The target was a 2OG-Fe(II) oxygenase from Bacillaceae.

Target sequence: MNGQVPAENGECLQILNYGLGEEYKPHFDFFPPHMVDAGKGGQRVGTFLIYLNEVGEGGETVFSKAGLSIVPNKGSAIYFHYANEQGQLDRLSVHSSLPVKKGEKWAATKWIRERNIFQSY

Starting nanobody, numbered sequentially along the chain: QVQLVESGGGLVQAGGSLRLACIASGRTLNLQAMAWFRQAPGKEREFVAAIAWFDGSTYYGESVKGRFTISRDNAKNTVYLQMNRLKPEDTAVYFCAASKAYSGDFDRPENANFWGQGTQVTVSS

Backbone model:
Amino acid sequence: MNGQVPAENGECLQILNYGLGEEYKPHFDFFPPHMVDAGKGGQRVGTFLIYLNEVGEGGETVFSKAGLSIVPNKGSAIYFHYANEQGQLDRLSVHSSLPVKKGEKWAATKWIRERNIFQSY
Amino acid sequence: QVQLVESGGGLVQAGGSLRLACIASGRTLNLQAMAWFRQAPGKEREFVAAIAWFDGSTYYGESVKGRFTISRDNAKNTVYLQMNRLKPEDTAVYFCAASKAYSGDFDRPENANFWGQGTQVTVSS
């Protein structure tokens, strides 16, 4: 199922780049409840993360509470889902991108909303 | 390497308006959000407004909602903050911030990757 998303629920593909020493500190992809805009497809429910290159060293995606560390391999992808049918949010989905130690990291993300959102960029 | 430069600050009477601008330069291709924060003397930096790069969605702090409008000009990598009906409580240094990722926690200053030097806004009574 990797790489397939309902187009109507997915945000536009976002390209992320991390140069040497850059990181993304632990965070959630879902919005705080007071920031959710129901008219824009509502809350996020899942994330596709696609690795676009081989990173020389570092740049692992770490789910610290879930105990997972994923080495970015060019062309591979992961999906993680963090909302249930009742709208409860899974805080085990907290994750980070470790500092890049050699080279750079390119990734694409596709955030999936609970409802249809159409955004062109 | 992203450089952010704010402009448009100044002195204004209560009830007046100002428009701030923030120009991003350098490696801006991968920016996912830009935001305004402000800091009054002796206080912590406060979220004011943010705009998501991918869909143009806007978000506001409660104290400014309805009075301030954030917008962007994609062709110039520029974000604006239109501040209307200004109050003395809006007096602060206003900082532009940018993030390489649009996480759900974008209203927290620790999640910004780049900061401008700030521009002073002073609202007299």
């Amino acid at each position: 199922m990797n790489g397939q998303v309902p187009a109507e629920n997915g945000e536009c593909l976002q390209i992320l780049n991390y140069g040497l020493g850059e990181e993304y500190k632990p965070h959630f992809d879902f919005f705080p409840p007071h920031m959710v805009d129901a008219g824009k497809g509502g809350q996020r429910v899942g994330t596709f993360l696609i690795y676009l290159n081989e990173v020389g060293e570092g740049g692992e995606t770490v789910f610290s509470k879930a105990g997972l560390s994923i080495v970015p391999n060019k062309g591979s992808a992961i999906y993680f889902h963090y909302a249930n049918e009742q709208g409860q949010l899974d805080r085990l989905s907290v994750h980070s991108s470790l500092p890049v130690k050699k080279g750079e990291k390119w990734a694409a993300t596709k955030w999936i909303r609970e409802r249809n959102i159409f955004q062109s960029y | 390497q992203v450089q952010l430069v704010e402009s448009g600050g100044g002195l204004v009477q209560a009830g007046g308006s100002l428009r701030l601008a923030c120009i991003a330069s350098g490696r801006t291709l991968n920016l996912q959000a830009m935001a305004w924060f402000r800091q009054a003397p002796g206080k912590e930096r406060e979220f004011v407004a943010a705009i998501a790069w991918f869909d143009g969605s806007t978000y506001y702090g409660e104290s400014v909602k309805g009075r301030f409008t954030i917008s962007r000009d994609n062709a110039k990598n520029t974000v604006y903050l239109q501040m209307n009906r200004l109050k003395p409580e809006d007096t602060a240094v206003y900082f532009c911030a940018a993030s390489k990722a649009y996480s759900g926690d974008f209203d927290r200053p620790e999640n910004a990757n780049f900061w401008g030097q700030g521009t002073q806004v002073t609202v007299s009574s």

All structures and binding changes described here were computed, not measured.

The first mutant combined Trp53Val in CDR2 with Ser103Gly in CDR3. Computed binding went up, and it became the current lead. The starting nanobody could not be placed reliably on the target, but now the Gly103 backbone hydrogen-bonded to target Tyr24, while Val53 made no lasting contact. Glycine may have let the loop approach more closely, although the paired substitutions could not be credited separately.

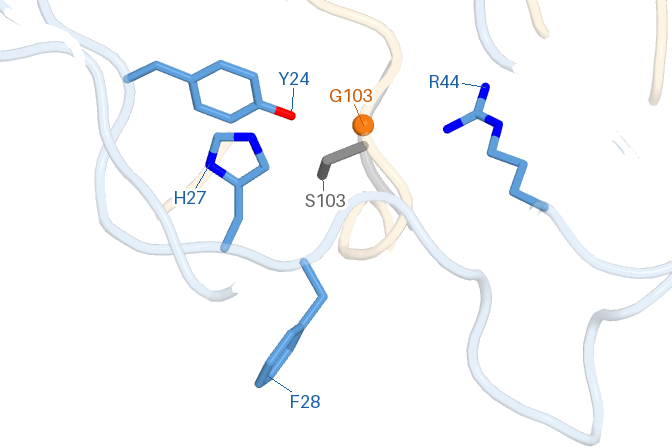
Ser103Gly beside target Tyr24, His27, Phe28 and Arg44, with the old side chain gray, the new residue orange and target residues blue. The close-ups each come from a single predicted structure, whose polar contacts are dashed; the discussion ignores those that don't recur across predictions.

Arg108Leu, in CDR3, left predicted binding essentially unchanged and was not kept. The arginine had only grazed target Pro26, and the leucine found no regular partner. Binder Phe54 and Tyr102 lost their respective contacts with target Cys12 and Gln14, at no evident cost.

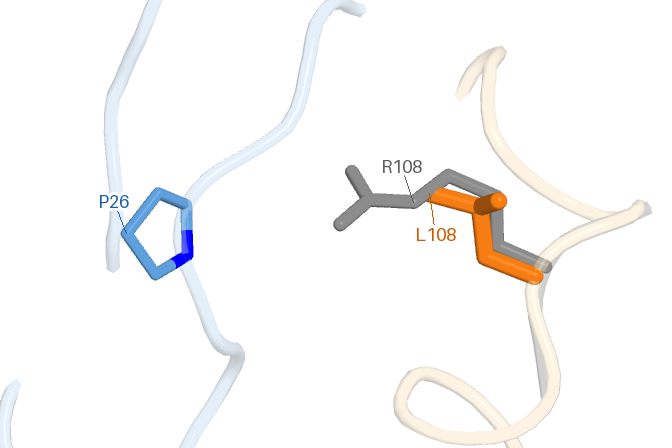
Arg108Leu near target Pro26.

Gly103Ser and Gly104Pro together replaced two adjacent CDR3 glycines, and the predicted effect was strongly negative. In the current lead, the Gly103 backbone bonded to target Tyr24 and the Gly104 backbone to that of target Phe28; the mutant had no dependable binding mode. Proline restricts the backbone and lacks an amide hydrogen, so it may have disrupted this pairing, but the serine could also have contributed.

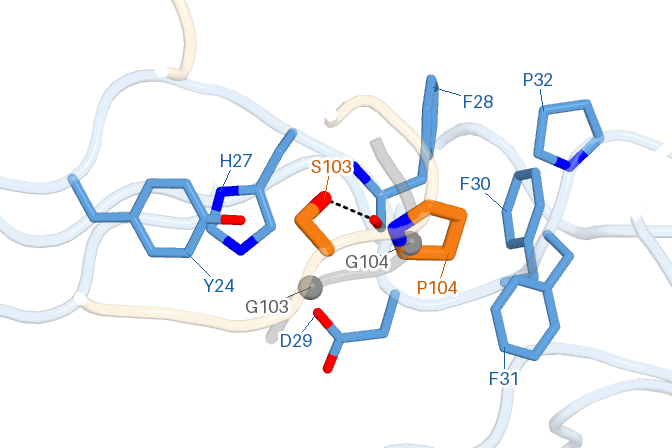
Gly103Ser and Gly104Pro with target Tyr24 and the stretch from His27 to Pro32.

The CDR3 pair Gly104Leu and Asp107Asn was expected to reduce affinity sharply. Gly104 had supplied the backbone bond to target Phe28, and Asp107 had rested against target Met35. With both replaced, no convincing complex emerged. Added bulk at 104 and lost charge at 107 were both possible causes.

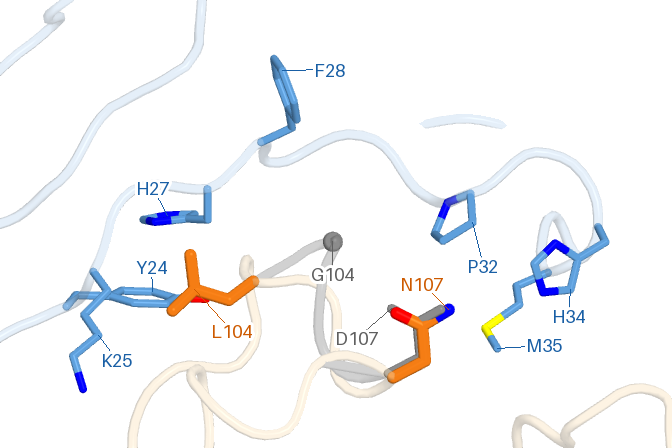
Gly104Leu and Asp107Asn laid onto the current lead's pose, near target His27, Phe28, Pro32 and Met35.

Asp55Tyr, in CDR2, was predicted to weaken binding. The aspartate had only brushed target Lys40, whereas the tyrosine lay against target Glu11 and Ile117 and hydrogen-bonded to the Cys12 backbone. However, binder Tyr102 lost its contact with target Gln14, and binder Asn111 its contact with target Tyr24. The local gains may have come at the expense of the CDR3 fit.

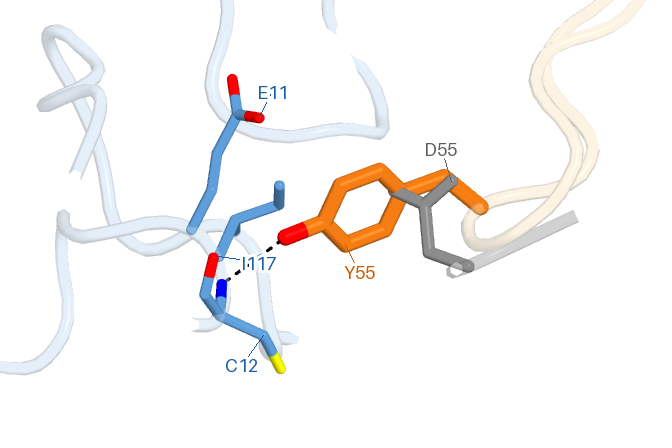
Asp55Tyr among target Glu11, Cys12 and Ile117.

With Gly103Asp alone, computed binding went down steeply. Where the glycine backbone had bonded to target Tyr24, there was no longer a well-defined interface. This single substitution suggested that the position had little tolerance for added volume, negative charge or a less flexible backbone.

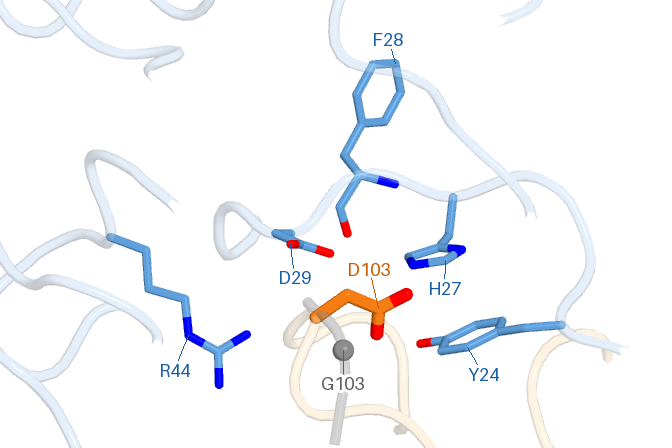
Gly103Asp with target Tyr24, His27, Phe28, Asp29 and Arg44.

Phe54Tyr in CDR2 and Asp105Val in CDR3 were together expected to hurt binding. Phe54 had touched target Cys12, while Asp105 had leaned on target His27 and hydrogen-bonded to the Phe28 backbone. The mutant's placement was uncertain. A valine side chain cannot form hydrogen bonds, but its effect could not be separated from that of the new hydroxyl at 54.

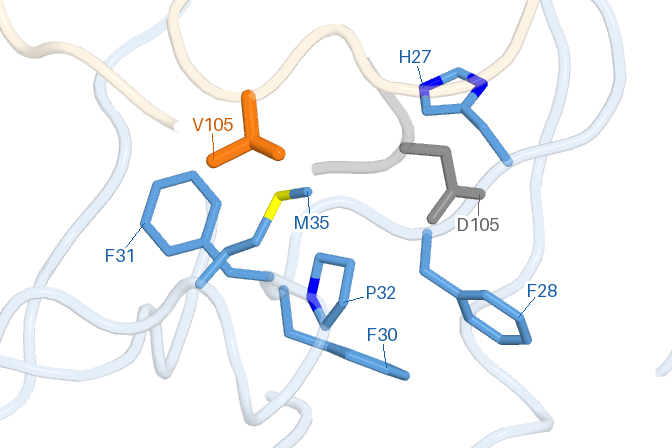
Asp105Val superimposed on the current lead's pose, near target His27, Phe28, Phe30 and Phe31.

Asp55Arg reversed a charge in CDR2 and was predicted to weaken binding greatly. The aspartate's glancing contact with target Lys40 gave way to a model with no settled orientation. So slight a contact did not explain so large a loss, although both replacements tried here were much bigger than aspartate.

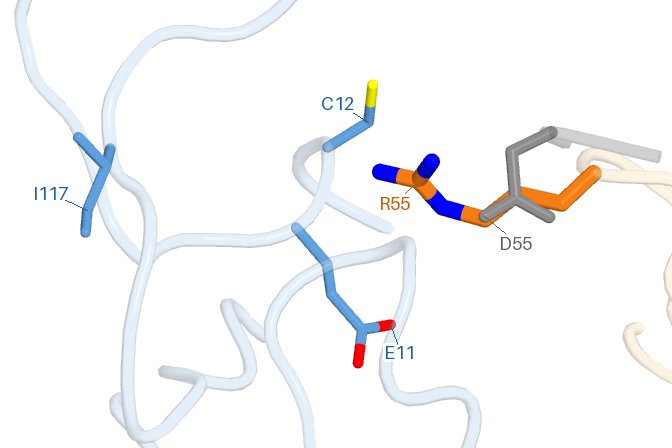
Asp55Arg near target Glu11, Cys12 and Ile117.

For Tyr102Gln with Gly104Tyr, both in CDR3, the predicted effect was negative. Tyr102 had lain against target Gln14 and Trp111 and bonded through its backbone to target Arg44, while Gly104 had paired with the target Phe28 backbone. The mutant could not be positioned with confidence. Removing one ring may have cost packing, and adding the other may have crowded the loop.

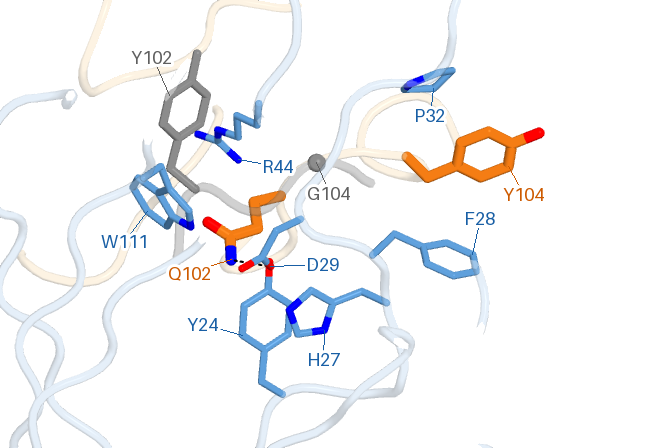
Tyr102Gln and Gly104Tyr with target residues including Phe28, Arg44 and Trp111.

Ser99Arg, near the start of CDR3, was expected to enhance affinity greatly, and this mutant became the current lead. The serine had made no consistent contact, but the longer arginine reached target Tyr24 with a hydrogen bond. Binder Gln32 and Ala101 also settled against target Leu16, and binder Tyr59 shifted from target Met35 to Phe31. Binder Tyr102 gave up its packing with target Gln14 and its backbone bond to target Arg44. The benefit probably reflected this wider adjustment as well as the new bond.

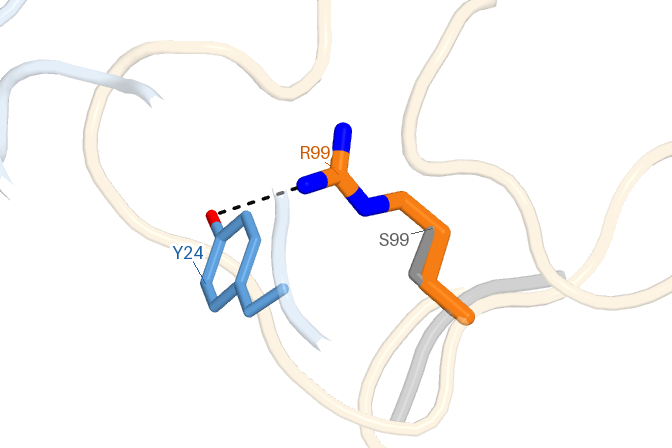
Ser99Arg beside target Tyr24.

On this new background, Gly103Trp with Asp107Thr sent computed binding far down. The Gly103 backbone had been bonding to both Tyr24 and Arg44 of the target, and Asp107 had touched target Met35. No reliable arrangement remained. A bulky indole seemed poorly suited to such a close backbone approach, though the threonine may have shared the blame.

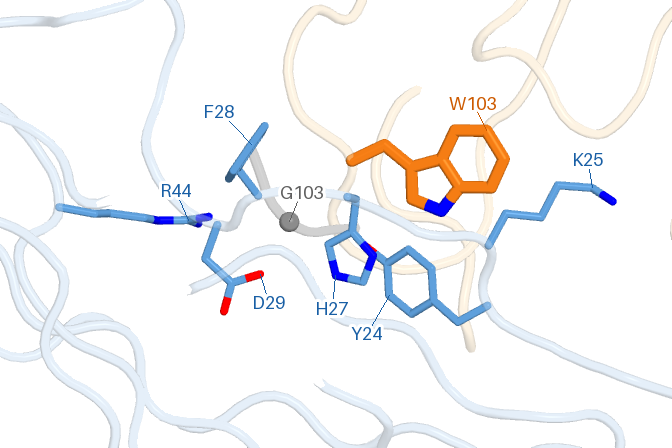
Gly103Trp among target residues including Tyr24, His27, Phe28 and Arg44.

Asp105Ala was expected to hurt binding badly. The aspartate had hydrogen-bonded to target Tyr24 and nestled against both that ring and target His27, whereas the alanine mutant yielded no trustworthy complex. Because alanine adds no bulk, the loss pointed to a need for the carboxylate itself.

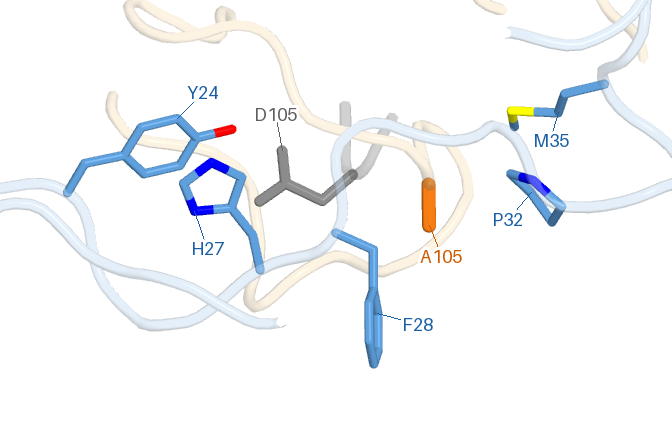
Asp105Ala with target Tyr24, His27, Phe28, Pro32 and Met35.

The predicted effect of Asp107Leu was strongly negative. Leucine kept the aspartate's contact with target Met35 and added one with target Pro32, but the backbone of binder Glu110 lost its hydrogen bond to target Lys25. Although a nonpolar side chain looked a natural match for methionine and proline, the aspartate may have mattered more for holding CDR3 in shape.

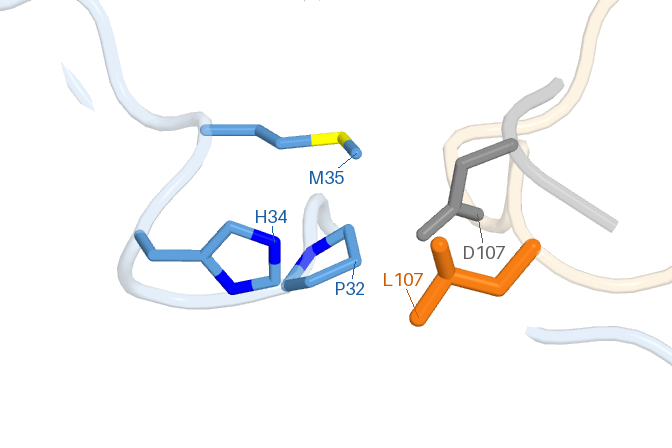
Asp107Leu beside target Pro32, His34 and Met35.

Gly103Val was predicted to weaken binding. Valine pressed against target Tyr24, His27 and Trp111, in place of the glycine's backbone bonds to target Tyr24 and Arg44. Binder Tyr59 regained target Met35, and the binder Tyr102 backbone bonded to target Gln14. Against that, binder Gln32 lost target Ile15 and Leu16, and binder Lys100 lost its packing with target Glu22. A side chain could therefore fit here, but its contacts apparently did not repay those it displaced.

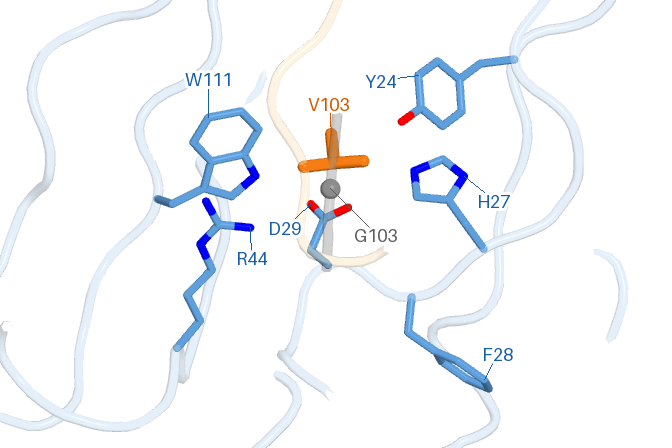
Gly103Val with target residues including Tyr24, His27, Arg44 and Trp111.

Phe54Asn, in CDR2, was predicted to strengthen binding and was carried into the current lead. The phenyl ring had rested on target Cys12 and Gln14; the smaller amide instead hydrogen-bonded to the backbone of target Leu13. Binder Tyr102 gained packing with target Gln14 and Trp111 and a backbone bond to Gln14, while binder Gln32 lost touch with target Leu16. Asparagine plausibly suited the accessible target backbone and left more room for Tyr102.

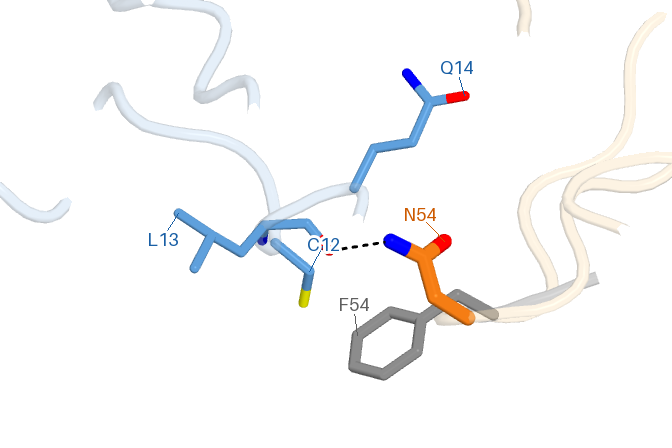
Phe54Asn alongside target Cys12, Leu13 and Gln14.

Ala33Leu in CDR1, paired with Val53Trp in CDR2, had a roughly neutral predicted effect and was not adopted. Neither position engaged the target steadily, before or after. The bonds from binder Asn54 to target Leu13 and from binder Tyr102 to target Gln14 disappeared without a clear penalty, so neither seemed indispensable. Tolerance of the original tryptophan hinted that Gly103 had mattered more in the first mutant, without proving it.

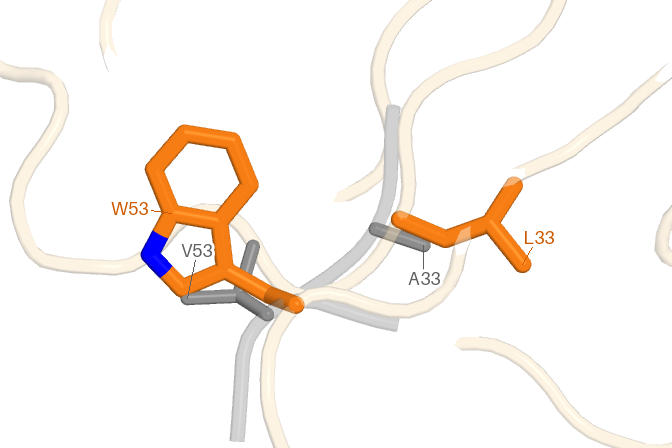
Ala33Leu and Val53Trp, with no target residue near enough to be drawn.

Asp105Trp was expected to reduce affinity severely. The aspartate's contacts with target Tyr24 and His27 were exchanged for packing against target Phe28, Phe30 and Pro32 and a hydrogen bond to the Phe30 backbone. Binder Gln32 recovered target Leu16, but binder Asn54, Gly103 and Asn111 lost their hydrogen bonds to target Leu13, Arg44 and Lys25, respectively. As with alanine, removing the carboxylate appeared costly, and aromatic packing did not compensate.

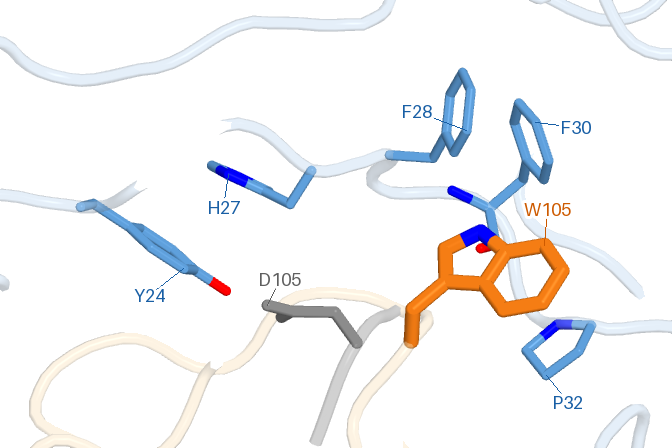
Asp105Trp among target Tyr24, His27, Phe28, Phe30 and Pro32.

With Asn30His, in CDR1, computed binding held about level, and the current lead stayed as it was. The asparagine had both touched and hydrogen-bonded to target Asn17. Histidine kept the contact, lost the bond and reached target Trp106, apparently an even trade.

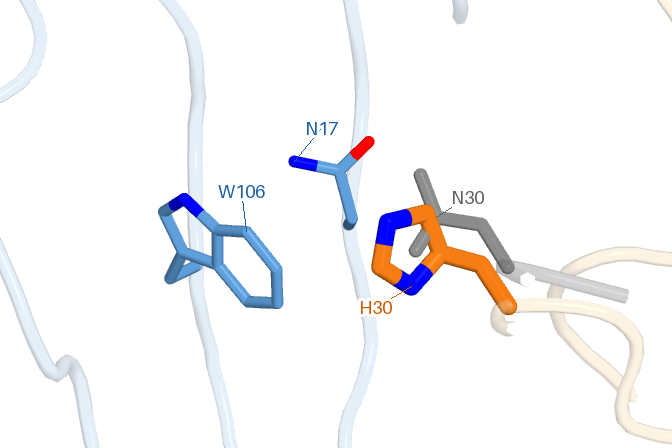
Asn30His near target Asn17 and Trp106.

The best design overall carried Trp53Val, Phe54Asn, Ser99Arg and Ser103Gly. Its predicted binding was far stronger than that of the starting nanobody, and its interface was modelled with confidence.

Final sequence: QVQLVESGGGLVQAGGSLRLACIASGRTLNLQAMAWFRQAPGKEREFVAAIAVNDGSTYYGESVKGRFTISRDNAKNTVYLQMNRLKPEDTAVYFCAARKAYGGDFDRPENANFWGQGTQVTVSS

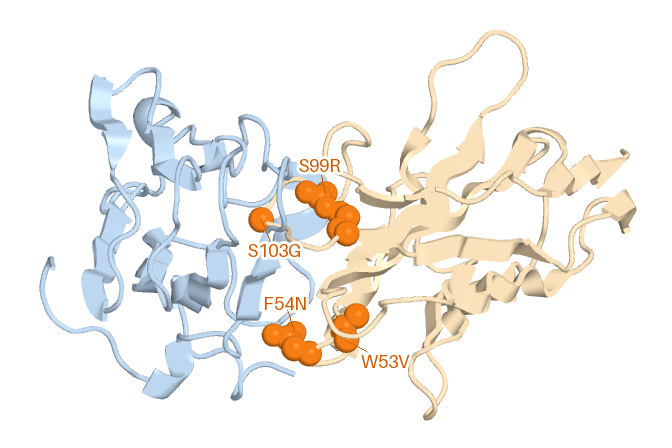
The whole final complex, with the target pale blue, the binder pale orange and the side chains that differ from the start as orange spheres.

Taken together, the predictions favored a binder whose CDR3 ran close along target residues Tyr24 to Asp29. Target Tyr24 was the hub, forming hydrogen bonds with the binder's long Arg99, its short, acidic Asp105 and its Gly103 backbone. Glycine was preferred at 103, where it also bonded to target Arg44. It seemed suited to 104 as well, pairing with the target backbone at Phe28 and Asp29, although that position was never changed alone.

Around this core, the favored design placed aromatic Tyr102 against target Gln14 and Trp111, and kept Asp107 beside target Met35. Binder Lys100 formed a salt bridge with target Glu22, and binder Phe106 covered target Phe31 and Met35, though neither was varied. In CDR2, the predictions preferred small polar side chains: asparagine at 54, and aspartate at 55 despite the nearby like charge of target Glu11. Binder positions 30, 33, 53 and 108 tolerated the substitutions tried.

The predictions argued against adding side chains to the glycine pair, removing the acids at 105 or 107, and enlarging residue 55. Extra hydrophobic contact repeatedly failed to improve computed binding when it came at the cost of existing CDR3 interactions.